# A Nanobody at the Tryptophan Strand of CutA

The most distinctive feature of this site is a tryptophan on a β-strand, with a second tryptophan two positions along the same strand. Around them the surface is mixed: acidic side chains, a few lysines, and a loop in which a cysteine sits between a glutamate and a phenylalanine. The target is the divalent-cation tolerance protein CutA from Bacillota, and the binder is a nanobody. Everything reported here, structures and changes in binding alike, was computed, not measured. Residues are numbered sequentially along each chain shown.

Target sequence: MKYCMIEVAFGIKKEANKAVDELLNKRLVASCQILESNSIWNWKQKREQSKEYIVLMKTQFYLQNKIYNVIKNIHSYECFEFAVFELSSCNEDYLNWIESETNK

Starting binder sequence: EVQLQESGGGLVQAGGSLRLSCAASGSTISTYSMGWYRQAPGKQREVVAVIKSDGSASYVDSVKGRFTISRDNAKNTVYLQMNSLKPEDTAVYYCNVAASGGLGAHEWGKGTLVTVSS

Predicted starting complex, target first:
Amino acid sequence: MKYCMIEVAFGIKKEANKAVDELLNKRLVASCQILESNSIWNWKQKREQSKEYIVLMKTQFYLQNKIYNVIKNIHSYECFEFAVFELSSCNEDYLNWIESETNK
Amino acid sequence: EVQLQESGGGLVQAGGSLRLSCAASGSTISTYSMGWYRQAPGKQREVVAVIKSDGSASYVDSVKGRFTISRDNAKNTVYLQMNSLKPEDTAVYYCNVAASGGLGAHEWGKGTLVTVSS
């Protein structure tokens, strides 16, 4: 059984909140954290930045496609970052929590 | 490449209204989610409204009920109707593809200044 953290960026906080609520209600994620960020990047030799909301999710790896589809339907952006970080290690009681709280 | 030009800004008293326009050239924008952003002096640029290709719209809480984003695909143009303007709406307003970071980004225009006086 593989476990992961998934990171998604939103521009609109209400959409991040809606995504978290829907994912938890569907038992697709065990827990979420919402962080406010100053996202910074280069574009054509110009430094750009924007306020965003980063959602960190803890879940089972095999659920990532279902999670993406839920987020895609809520997210208003044309393109958004969706990154899956496989957990190489984590304490056993937390892994058991993730498994017990997510629906197969 | 898409070139975007914002217009319609100006000086307005609190409670007033303005309509911003974002005209696109070079390519059609009808298939993209488009956003209006704003940047106040000393603040981060932030999205305030997004319109998807199907016409559905999303708003940040601070403008919901007061601002309306719309599109006219025949004119390759996106609009922001701003009603009940408040001094805190004072900013330079920009349009672009609604996307995280550099994903799908197009070159930003000069923006259009909106100043709301009390």
């Amino acid at each position: 059984m593989k476990y992961c953290m998934i990171e998604v960026a939103f521009g609109i906080k209400k959409e991040a909140n809606k995504a978290v609520d829907e994912l938890l209600n569907k038992r697709l994620v065990a827990s979420c954290q919402i962080l406010e960020s100053n996202s910074i990047w280069n574009w054509k030799q110009k430094r750009e930045q924007s306020k965003e909301y980063i959602v960190l999710m803890k879940t089972q790896f095999y659920l990532q496609n279902k999670i993406y589809n839920v987020i895609k339907n809520i997210h208003s952006y044309e393109c958004f970052e969706f990154a899956v970080f496989e957990l190489s290690s984590c304490n056993e009681d937390y892994l058991n929590w993730i498994e017990s709280e997510t629906n197969k | 490449e898409v070139q975007l030009q914002e217009s319609g800004g100006g000086l307005v008293q609190a409670g007033g209204s303005l309509r911003l326009s974002c005209a696109a050239s070079g390519s059609t924008i009808s298939t993209y989610s488009m956003g209006w952003y704003r940047q106040a002096p000393g603040k981060q640029r932030e999205v305030v409204a997004v319109i998807k290709s199907d016409g559905s719209a999303s708003y940040v809480d601070s403008v919901k009920g007061r601002f309306t984003i719309s599109r006219d695909n025949a004119k390759n143009t996106v609009y922001l109707q701003m009603n009940s303007l408040k001094p805190e709406d004072t900013a330079v307003y920009y349009c672009n593809v609604a996307a995280s970071g550099g994903l799908g980004a197009h070159e930003w225009g000069k923006g259009t200044l909106v100043t709301v006086s009390s």

## The starting interface

The tryptophans are the target's W41 and W43, and the loop holds its E78, C79 and F80. In the starting model, the binder's CDR3 ran along that loop. A98 and S100 made backbone hydrogen bonds with E78 and C79, L103 packed on C79 and F80, and A105 lay on W43. From CDR1, Y32 and S33 met E78. From CDR2, V50 and K52 packed on S76, and S58 hydrogen-bonded to E15. In the framework, R45 formed a salt bridge with E48.

## CDR1 and CDR3 around the E78–F80 loop

Trial 1 combined Y32N + G102I. Relative to the best design so far, which was the starting design, the pair was predicted to weaken the association with the target greatly. Y32 had packed on the target's E78, while G102 had only grazed W41. The model could not place the variant reliably, so its new contacts are unknown. Asparagine offers less surface for packing than tyrosine, which may have contributed. The starting design stayed in place.

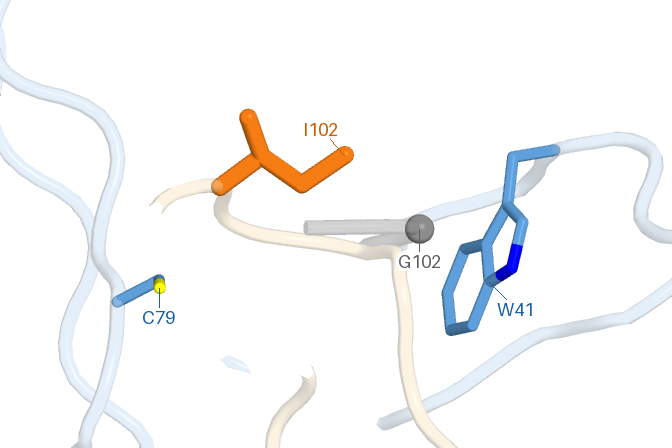
Close-up of G102I laid onto the earlier design's pose, with the old side chain in gray, the new one in orange and the target's W41 and C79 in blue. Dashes in these pictures mark polar contacts in a single prediction; the description keeps to bonds found in a majority of the models.

Trial 2 tested S100W + G102R + E107D on the same design. The mutations were predicted to render the binder far less potent. S100 had hydrogen-bonded to the target's E52, paired with C79 through its backbone and packed on F80. G102 and E107 had made only slight contact, with W41 and with W43 and K44 respectively. No dependable placement emerged. Tryptophan is much bulkier than serine, and position 100 may not have had room for it. The starting design was kept.

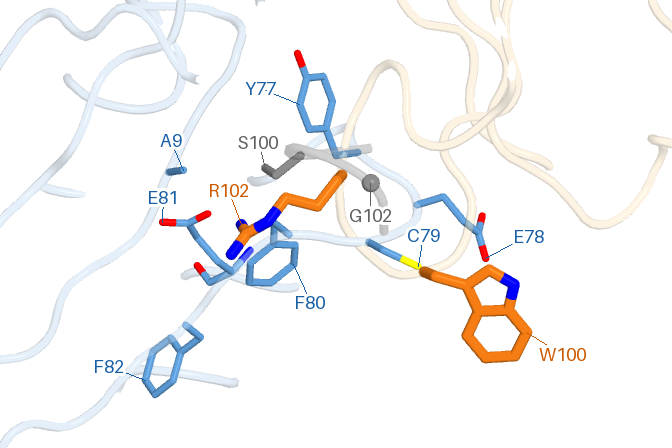
Close-up of S100W and G102R laid onto the earlier design's pose, with the target's Y77, E78, C79 and F80 among the residues drawn.

Trial 3 joined S58A + Y59G + S100R + G101M, a set expected to weaken binding. S58, in CDR2, had hydrogen-bonded to the target's E15. Y59 had just touched I12, and G101 had come near W41 and E52 without settling on either. S100 had held the contacts described above. The variant's own pose was too uncertain to read. Alanine's side chain cannot hydrogen-bond, so the link to E15 was probably one of the losses. The starting design again remained the reference.

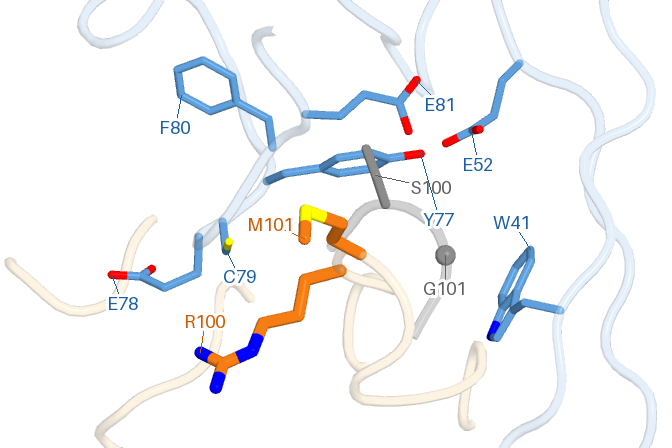
Close-up of S100R and G101M, with the target's W41, E52, C79, F80 and E81 among the residues drawn.

Trial 4 brought together S33V + A98I + A105L. Had it been tested, it should have come out far behind the best design so far, according to the prediction. S33 had used its side chain to hydrogen-bond to the backbone of the target's S76 and its own backbone to reach E78. A98 had packed on Y77 and paired with E78 through its backbone, and A105 had packed on W43. The new arrangement could not be modelled with confidence. Valine lacks the hydroxyl that S33 used, a likely part of the cost. The starting design carried on unchanged.

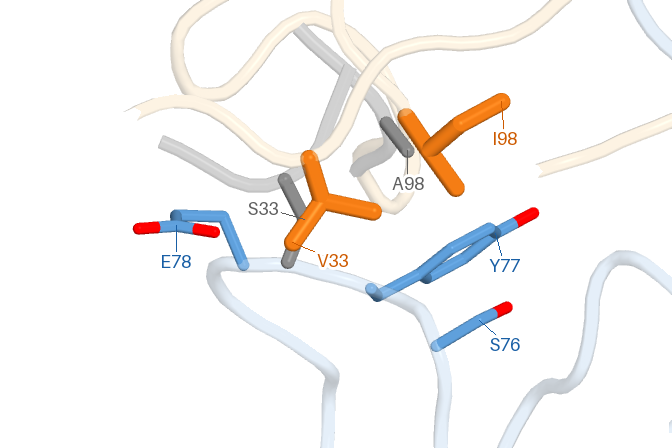
Close-up of S33V and A98I, with the target's S76, Y77 and E78.

## Positions 101 and 102, between the tryptophans and the acids

Trial 5 paired Y32L + G101R. Its predicted binding outlook was positive, and it became the best design so far. L32 still packed on the target's E78. At 101, where glycine had made only passing contact, arginine packed on W41 and formed salt bridges with E52 and E81. The framework residue Q44 also gained contacts with Q49, S50 and the backbone of K51. A positive side chain facing two acids is a plausible source of the gain, though Y32L arrived with it.

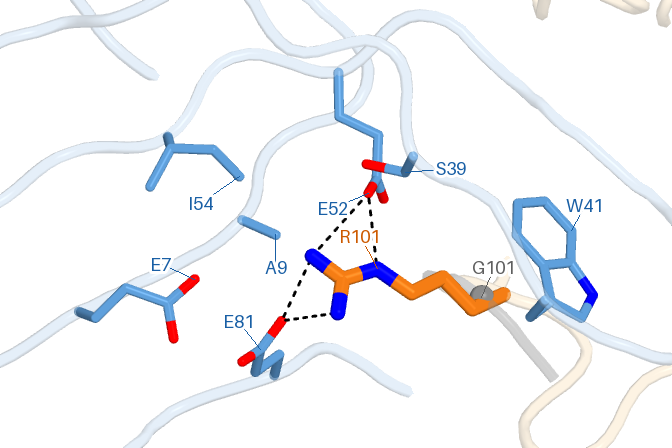
Close-up of G101R, with the target's W41, E52 and E81 among the residues drawn.

Trial 6 applied R101G + G102R to that design, in effect moving the arginine one position along. Relative to the best design so far, the change was predicted to weaken the association with the target greatly. G101 kept only slight contact with W41 and E52, and both salt bridges were gone. R102 packed on W41 and W43 instead. S33 and K52 gained hydrogen bonds, to E78 and to the backbone of H75, while L32 and Q44 lost packing. The likeliest reason is that R102 did not replace the lost charge pairing. The trial 5 design was retained.

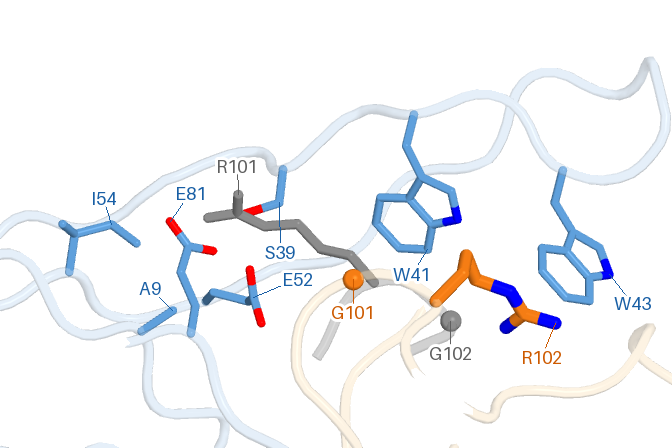
Close-up of R101G and G102R, with the target's W41, W43, E52 and E81 among the residues drawn.

## The CDR3 run along C79 and W43

Trial 7 introduced A99T + L103I + A105L, which were predicted to render the binder more potent. This became the best design so far. A99 had packed on the target's C79, and T99 hydrogen-bonded to that residue's backbone. I103 kept the packing on C79, L105 kept the packing on W43, and S100 regained a hydrogen bond to E52. Threonine has a hydroxyl that alanine lacks, which explains the new bond at 99, but the trial does not show which mutation produced the gain.

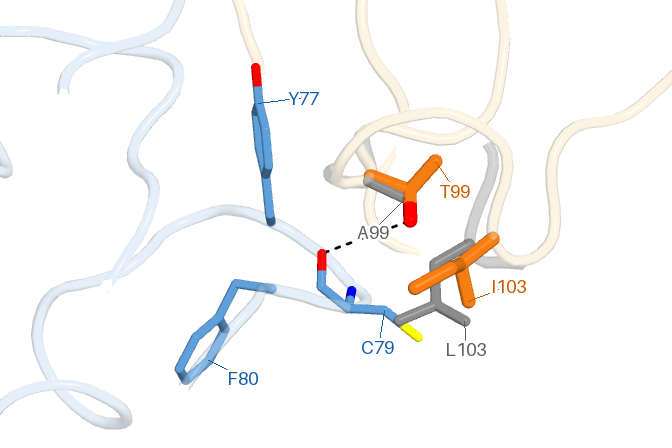
Close-up of L103I and A99T, with the target's Y77, C79 and F80.

Trial 8 combined A98V + R101A + L105F and was expected to weaken binding greatly. Before it, A98 had packed on the target's Y77 and paired with E78, R101 had bridged to E52 and E81 while packing on W41, and L105 had lain on W43. The model offered no reliable view of the replacement contacts. Alanine is short and uncharged, so the salt bridges at 101 could not have survived, probably a substantial loss. The trial 7 design stayed.

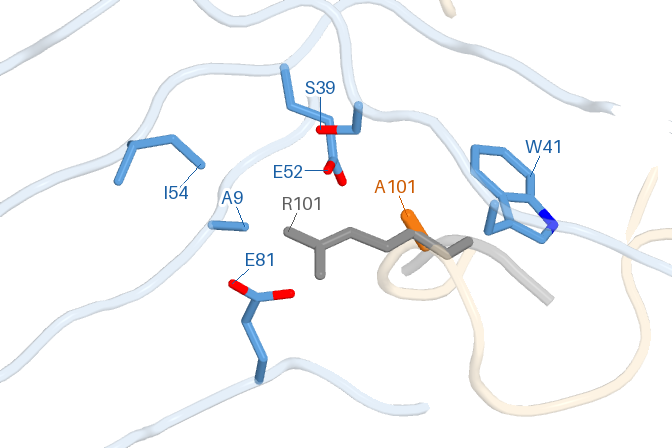
Close-up of R101A, with the target's W41, E52 and E81 among the residues drawn.

Trial 9 assembled S100A + R101L + I103F + H106P. If tested, it should have come out far behind the best design so far, by the prediction. A100 kept its backbone pairing with the target's C79 and its packing on F80 but lost the hydrogen bond to E52. L101 still packed on W41, without salt bridges. F103 stayed on C79, and P106 only brushed W43 and K44. E1 gained a salt bridge with K44, while V50 lost its packing on Y77 and T99 its hydrogen bond to C79. Uncharged leucine could not pair with the acids, which probably mattered. The trial 7 design held its place.

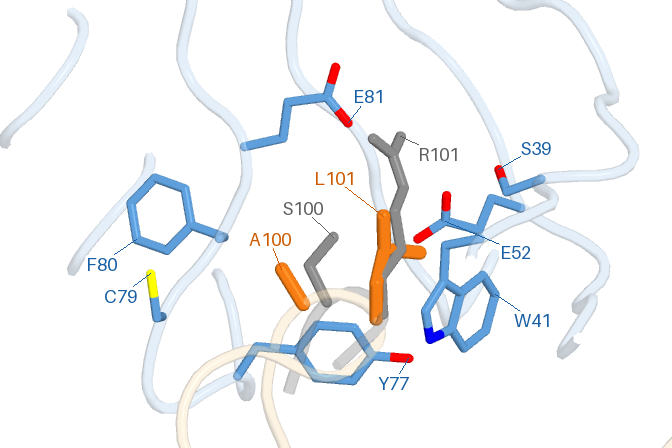
Close-up of S100A and R101L, with the target's W41, E52, C79, F80 and E81 among the residues drawn.

Trial 10 tried S100A + H106N, and its predicted binding outlook was negative. A100 preserved the backbone pairing with the target's C79 but lost the hydrogen bond to E52 and the packing on F80. N106 touched W43 as lightly as histidine had. V50 lost its packing on Y77, and R101 its packing on E52. Alanine explains the missing hydrogen bond, but the contacts do not settle which mutation drove the result. The trial 7 design was kept.

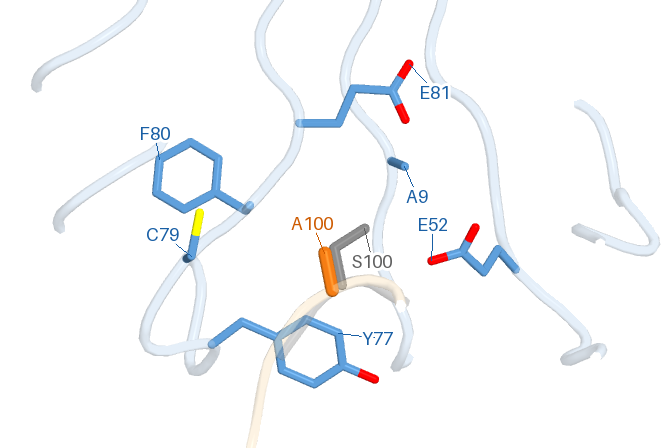
Close-up of S100A, with the target's E52, C79, F80 and E81 among the residues drawn.

Trial 11 coupled T99S + R101L. Relative to the best design so far, it was predicted to weaken the association with the target greatly. T99 had hydrogen-bonded to the backbone of the target's C79, and R101 had held E52 and E81. The variant's placement was not trustworthy. Serine retains a hydroxyl, whereas leucine retains no charge, so position 101 is the likelier source of trouble. The trial 7 design continued.

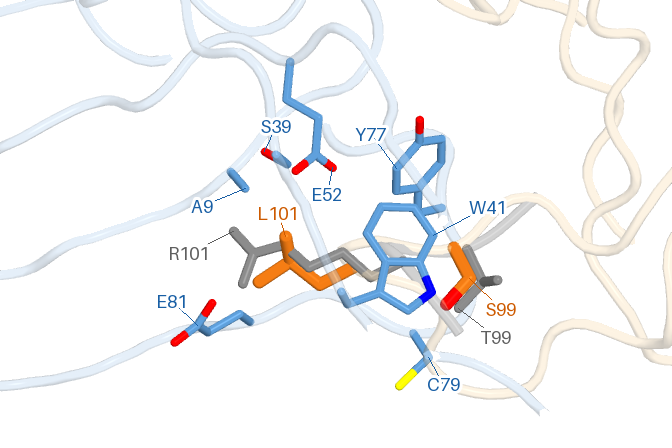
Close-up of R101L and T99S, with the target's W41, E52, C79 and E81 among the residues drawn.

## Position 102 and the tryptophan strand

Trial 12 combined M34I + G102Y, predicted to leave the binder about as potent as before. Residue 34 had no steady contact with the target in either form. Y102, by contrast, packed on the target's W41, W43 and E48, where glycine had only grazed the tryptophans. S33, K52 and S58 gained contacts with E78, the backbone of N73, and E15. V50 lost Y77, T99 lost its hydrogen bond to C79, and S100 lost its packing on F80. Gains and losses may have roughly cancelled. The pair was not carried forward.

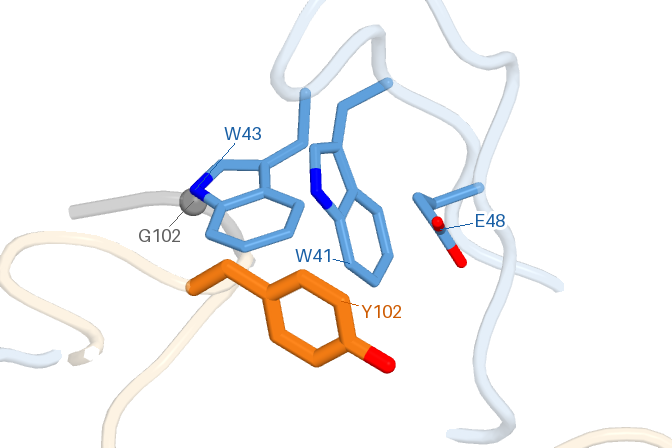
Close-up of G102Y, with the target's W41, W43 and E48.

Trial 13 placed M34I + S56I + S100A + G102Y on the trial 7 design. The set was expected to improve binding and became the best design so far. Y102 again packed on the target's W41, W43 and E48, and its backbone now hydrogen-bonded to W43. A100 kept its backbone pairing with C79 but gave up E52 and F80. S33, K52 and S58 gained contacts with E78, the backbone of N73, and I12, while L32, V50 and T99 lost some. Neither I34 nor I56 steadily touched the target. Compared with trial 12, the additions were S56I and S100A, and the contacts do not explain why they helped.

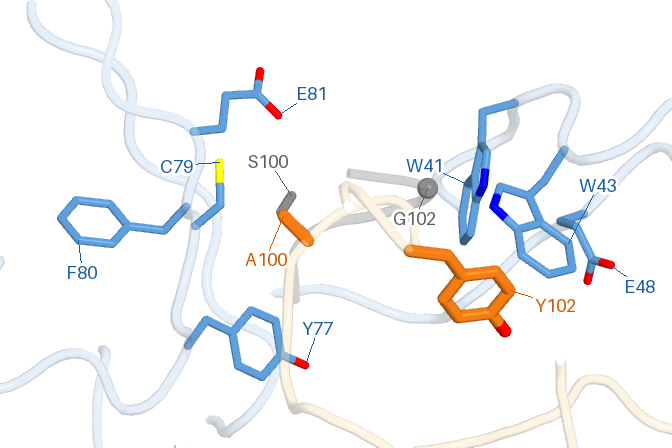
Close-up of S100A and G102Y, with the target's W41, W43, E48, C79 and F80 among the residues drawn.

Trial 14 tested A98L + T99F + R101K. If made, it should have come out far behind the best design so far, the prediction indicated. A98 had packed on the target's Y77 and paired with E78, T99 had lightly touched the loop, and R101 had held W41, E52 and E81. The variant could not be placed with confidence. Lysine keeps the positive charge, so added bulk at 98 and 99 is a reasonable suspect. The trial 13 design remained.

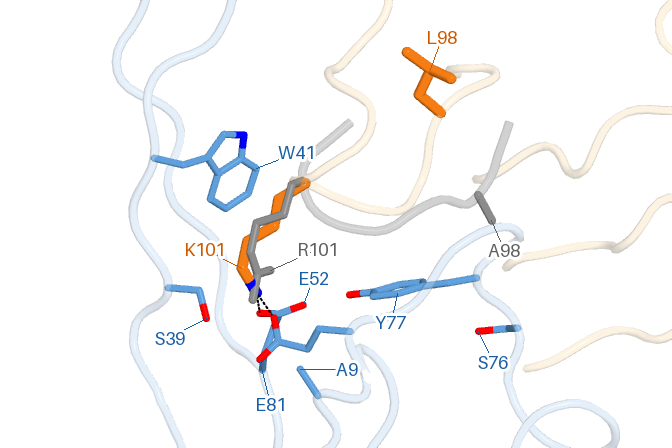
Close-up of R101K and A98L, with the target's W41, E52, Y77 and E81 among the residues drawn.

Trial 15 made L32Y + T99S + Y102G, with a strongly negative predicted binding outlook. Y32 packed on the target's E78, and S99 hydrogen-bonded to the backbone of C79, both gains. G102 kept the backbone hydrogen bond to W43 but lost the packing on W41, W43 and E48. Losing the aromatic side chain beside two tryptophans probably outweighed the gains, although the three mutations were not separated. The trial 13 design was retained.

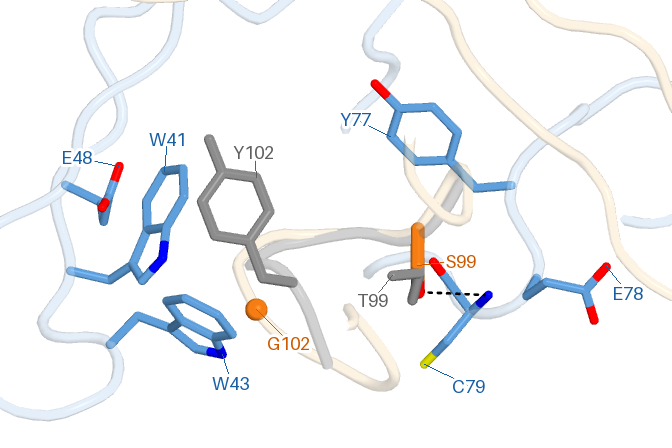
Close-up of Y102G and T99S, with the target's W41, W43, E48, E78 and C79 among the residues drawn.

## CDR1, CDR2 and the centre of CDR3

Trial 16 united L32G + V50L + S58R + I103V. Relative to the best design so far, it was predicted to weaken the association with the target greatly. L32 had grazed the target's E78, V50 had packed on I12 and S76, S58 had packed on I12 and hydrogen-bonded to E15, and I103 had packed on C79. What replaced these contacts could not be modelled reliably. Arginine is far larger than serine and may have fitted poorly at 58. The trial 13 design stood.

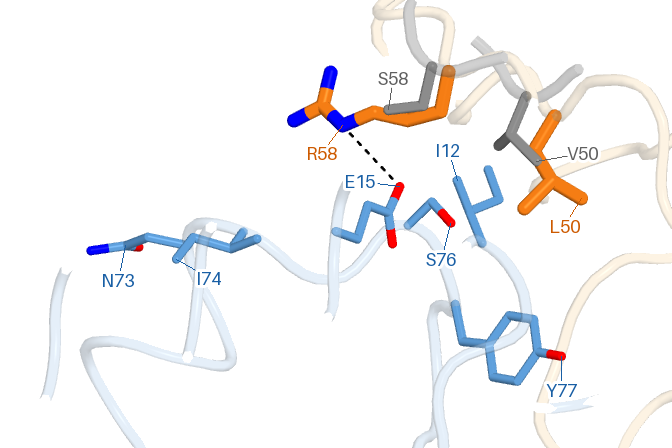
Close-up of S58R and V50L, with the target's I12, E15, S76 and Y77 among the residues drawn.

Trial 17 paired L32T + S33D, predicted to render the binder far less potent. S33 had hydrogen-bonded to the backbone of the target's S76 and made both side-chain and backbone hydrogen bonds to E78, while L32 had scarcely met E78. No believable pose was obtained. Aspartate would have set a negative charge beside the negative E78, a likely source of repulsion. The trial 13 design was unchanged.

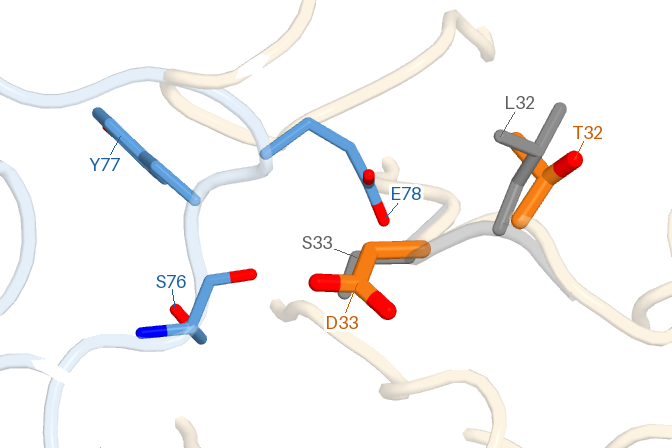
Close-up of S33D and L32T laid onto the earlier design's pose, with the target's S76, Y77 and E78.

Trial 18 combined A98P + Y102H + L105R and was expected to weaken binding. P98 preserved the packing on the target's Y77 and the backbone pairing with E78. H102 kept its packing on W41, W43 and E48 and gained a hydrogen bond to W41, but lost the backbone bond to W43. R105 packed on W43. K52 and T99 gained hydrogen bonds to the backbones of I74 and C79, yet S33 lost all its contacts with E78, which may have tipped the balance. The trial 13 design was kept.

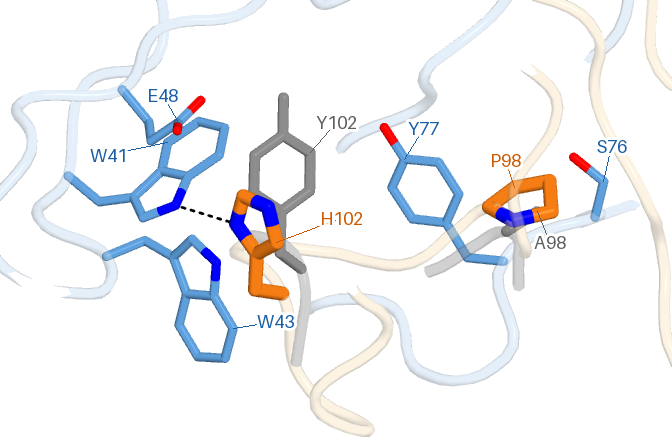
Close-up of Y102H and A98P, with the target's W41, W43, E48 and Y77 among the residues drawn.

Trial 19 tested Y59V + T99L + Y102I. If tested at the bench, it should have come out far behind the best design so far, on the model's reckoning. Y59 and T99 had made only slight contacts, with the target's I12 and with Y77, E78 and C79. Y102 had packed on W41, W43 and E48. The variant had no dependable pose. Isoleucine has no aromatic ring to set against the tryptophans, a probable weakness. The trial 13 design was not displaced.

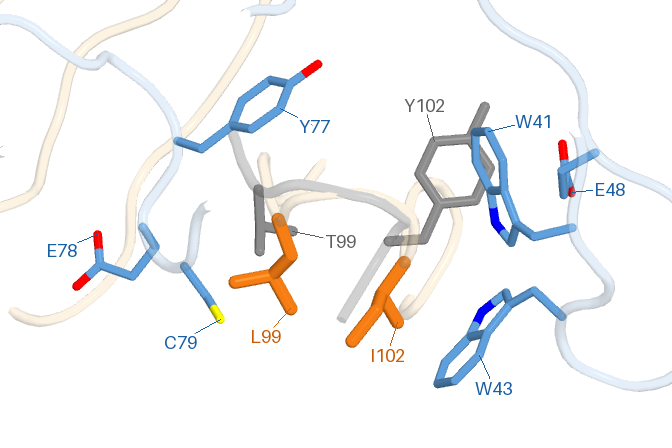
Close-up of Y102I and T99L, with the target's W41, W43, E48 and C79 among the residues drawn.

## The best design

The trial 13 design was the overall best, and it was predicted to bind far better than the starting design. It carried Y32L + M34I + S56I + A99T + S100A + G101R + G102Y + L103I + A105L.

Best binder sequence: EVQLQESGGGLVQAGGSLRLSCAASGSTISTLSIGWYRQAPGKQREVVAVIKSDGIASYVDSVKGRFTISRDNAKNTVYLQMNSLKPEDTAVYYCNVATARYIGLHEWGKGTLVTVSS

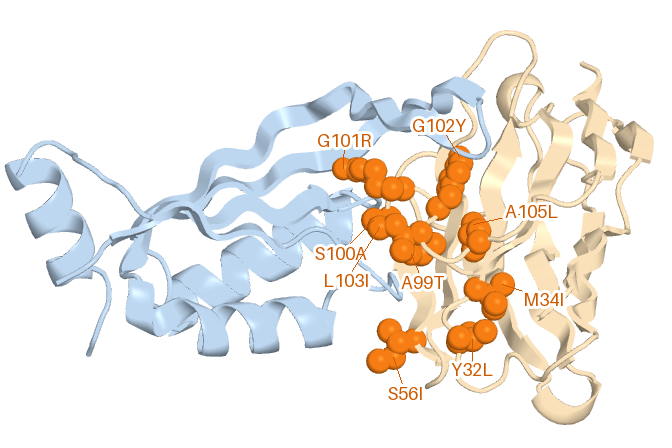
The whole final complex, with the target in pale blue, the binder in pale orange and the side chains that differ from the start as orange spheres.

## What this target wants from a binder

The predictions favored a long, positively charged side chain at binder position 101, where arginine could pack on the target's W41 and pair with E52 and E81. Every set that replaced it with glycine, alanine or leucine was predicted to be far worse. Lysine also appeared in a far worse set, but alongside bulkier residues at 98 and 99, so its own effect remains open.

At 102 they favored tyrosine, whose aromatic side chain packed on W41 and W43. Its benefit was not isolated: with M34I alone it was predicted to change nothing. Sets with isoleucine, arginine, histidine or a return to glycine there all fell behind.

Along the E78–F80 loop, small residues seemed to suit positions 98 to 100, where the backbones of 98 and 100 paired with the target. Larger residues at these positions appeared only in losing sets. Alanine at 100 belonged to both winning and losing sets, so its value probably depends on its partners. Isoleucine at 103 kept its packing on C79.

In CDR1, serine at 33 was favored for its hydrogen bonds to S76 and E78, and an acid there is best avoided. In CDR2, serine at 58 appeared worth keeping for its contact with E15. Leucine at 32 was carried in the best design, but it barely touched the target there, so that preference is less certain.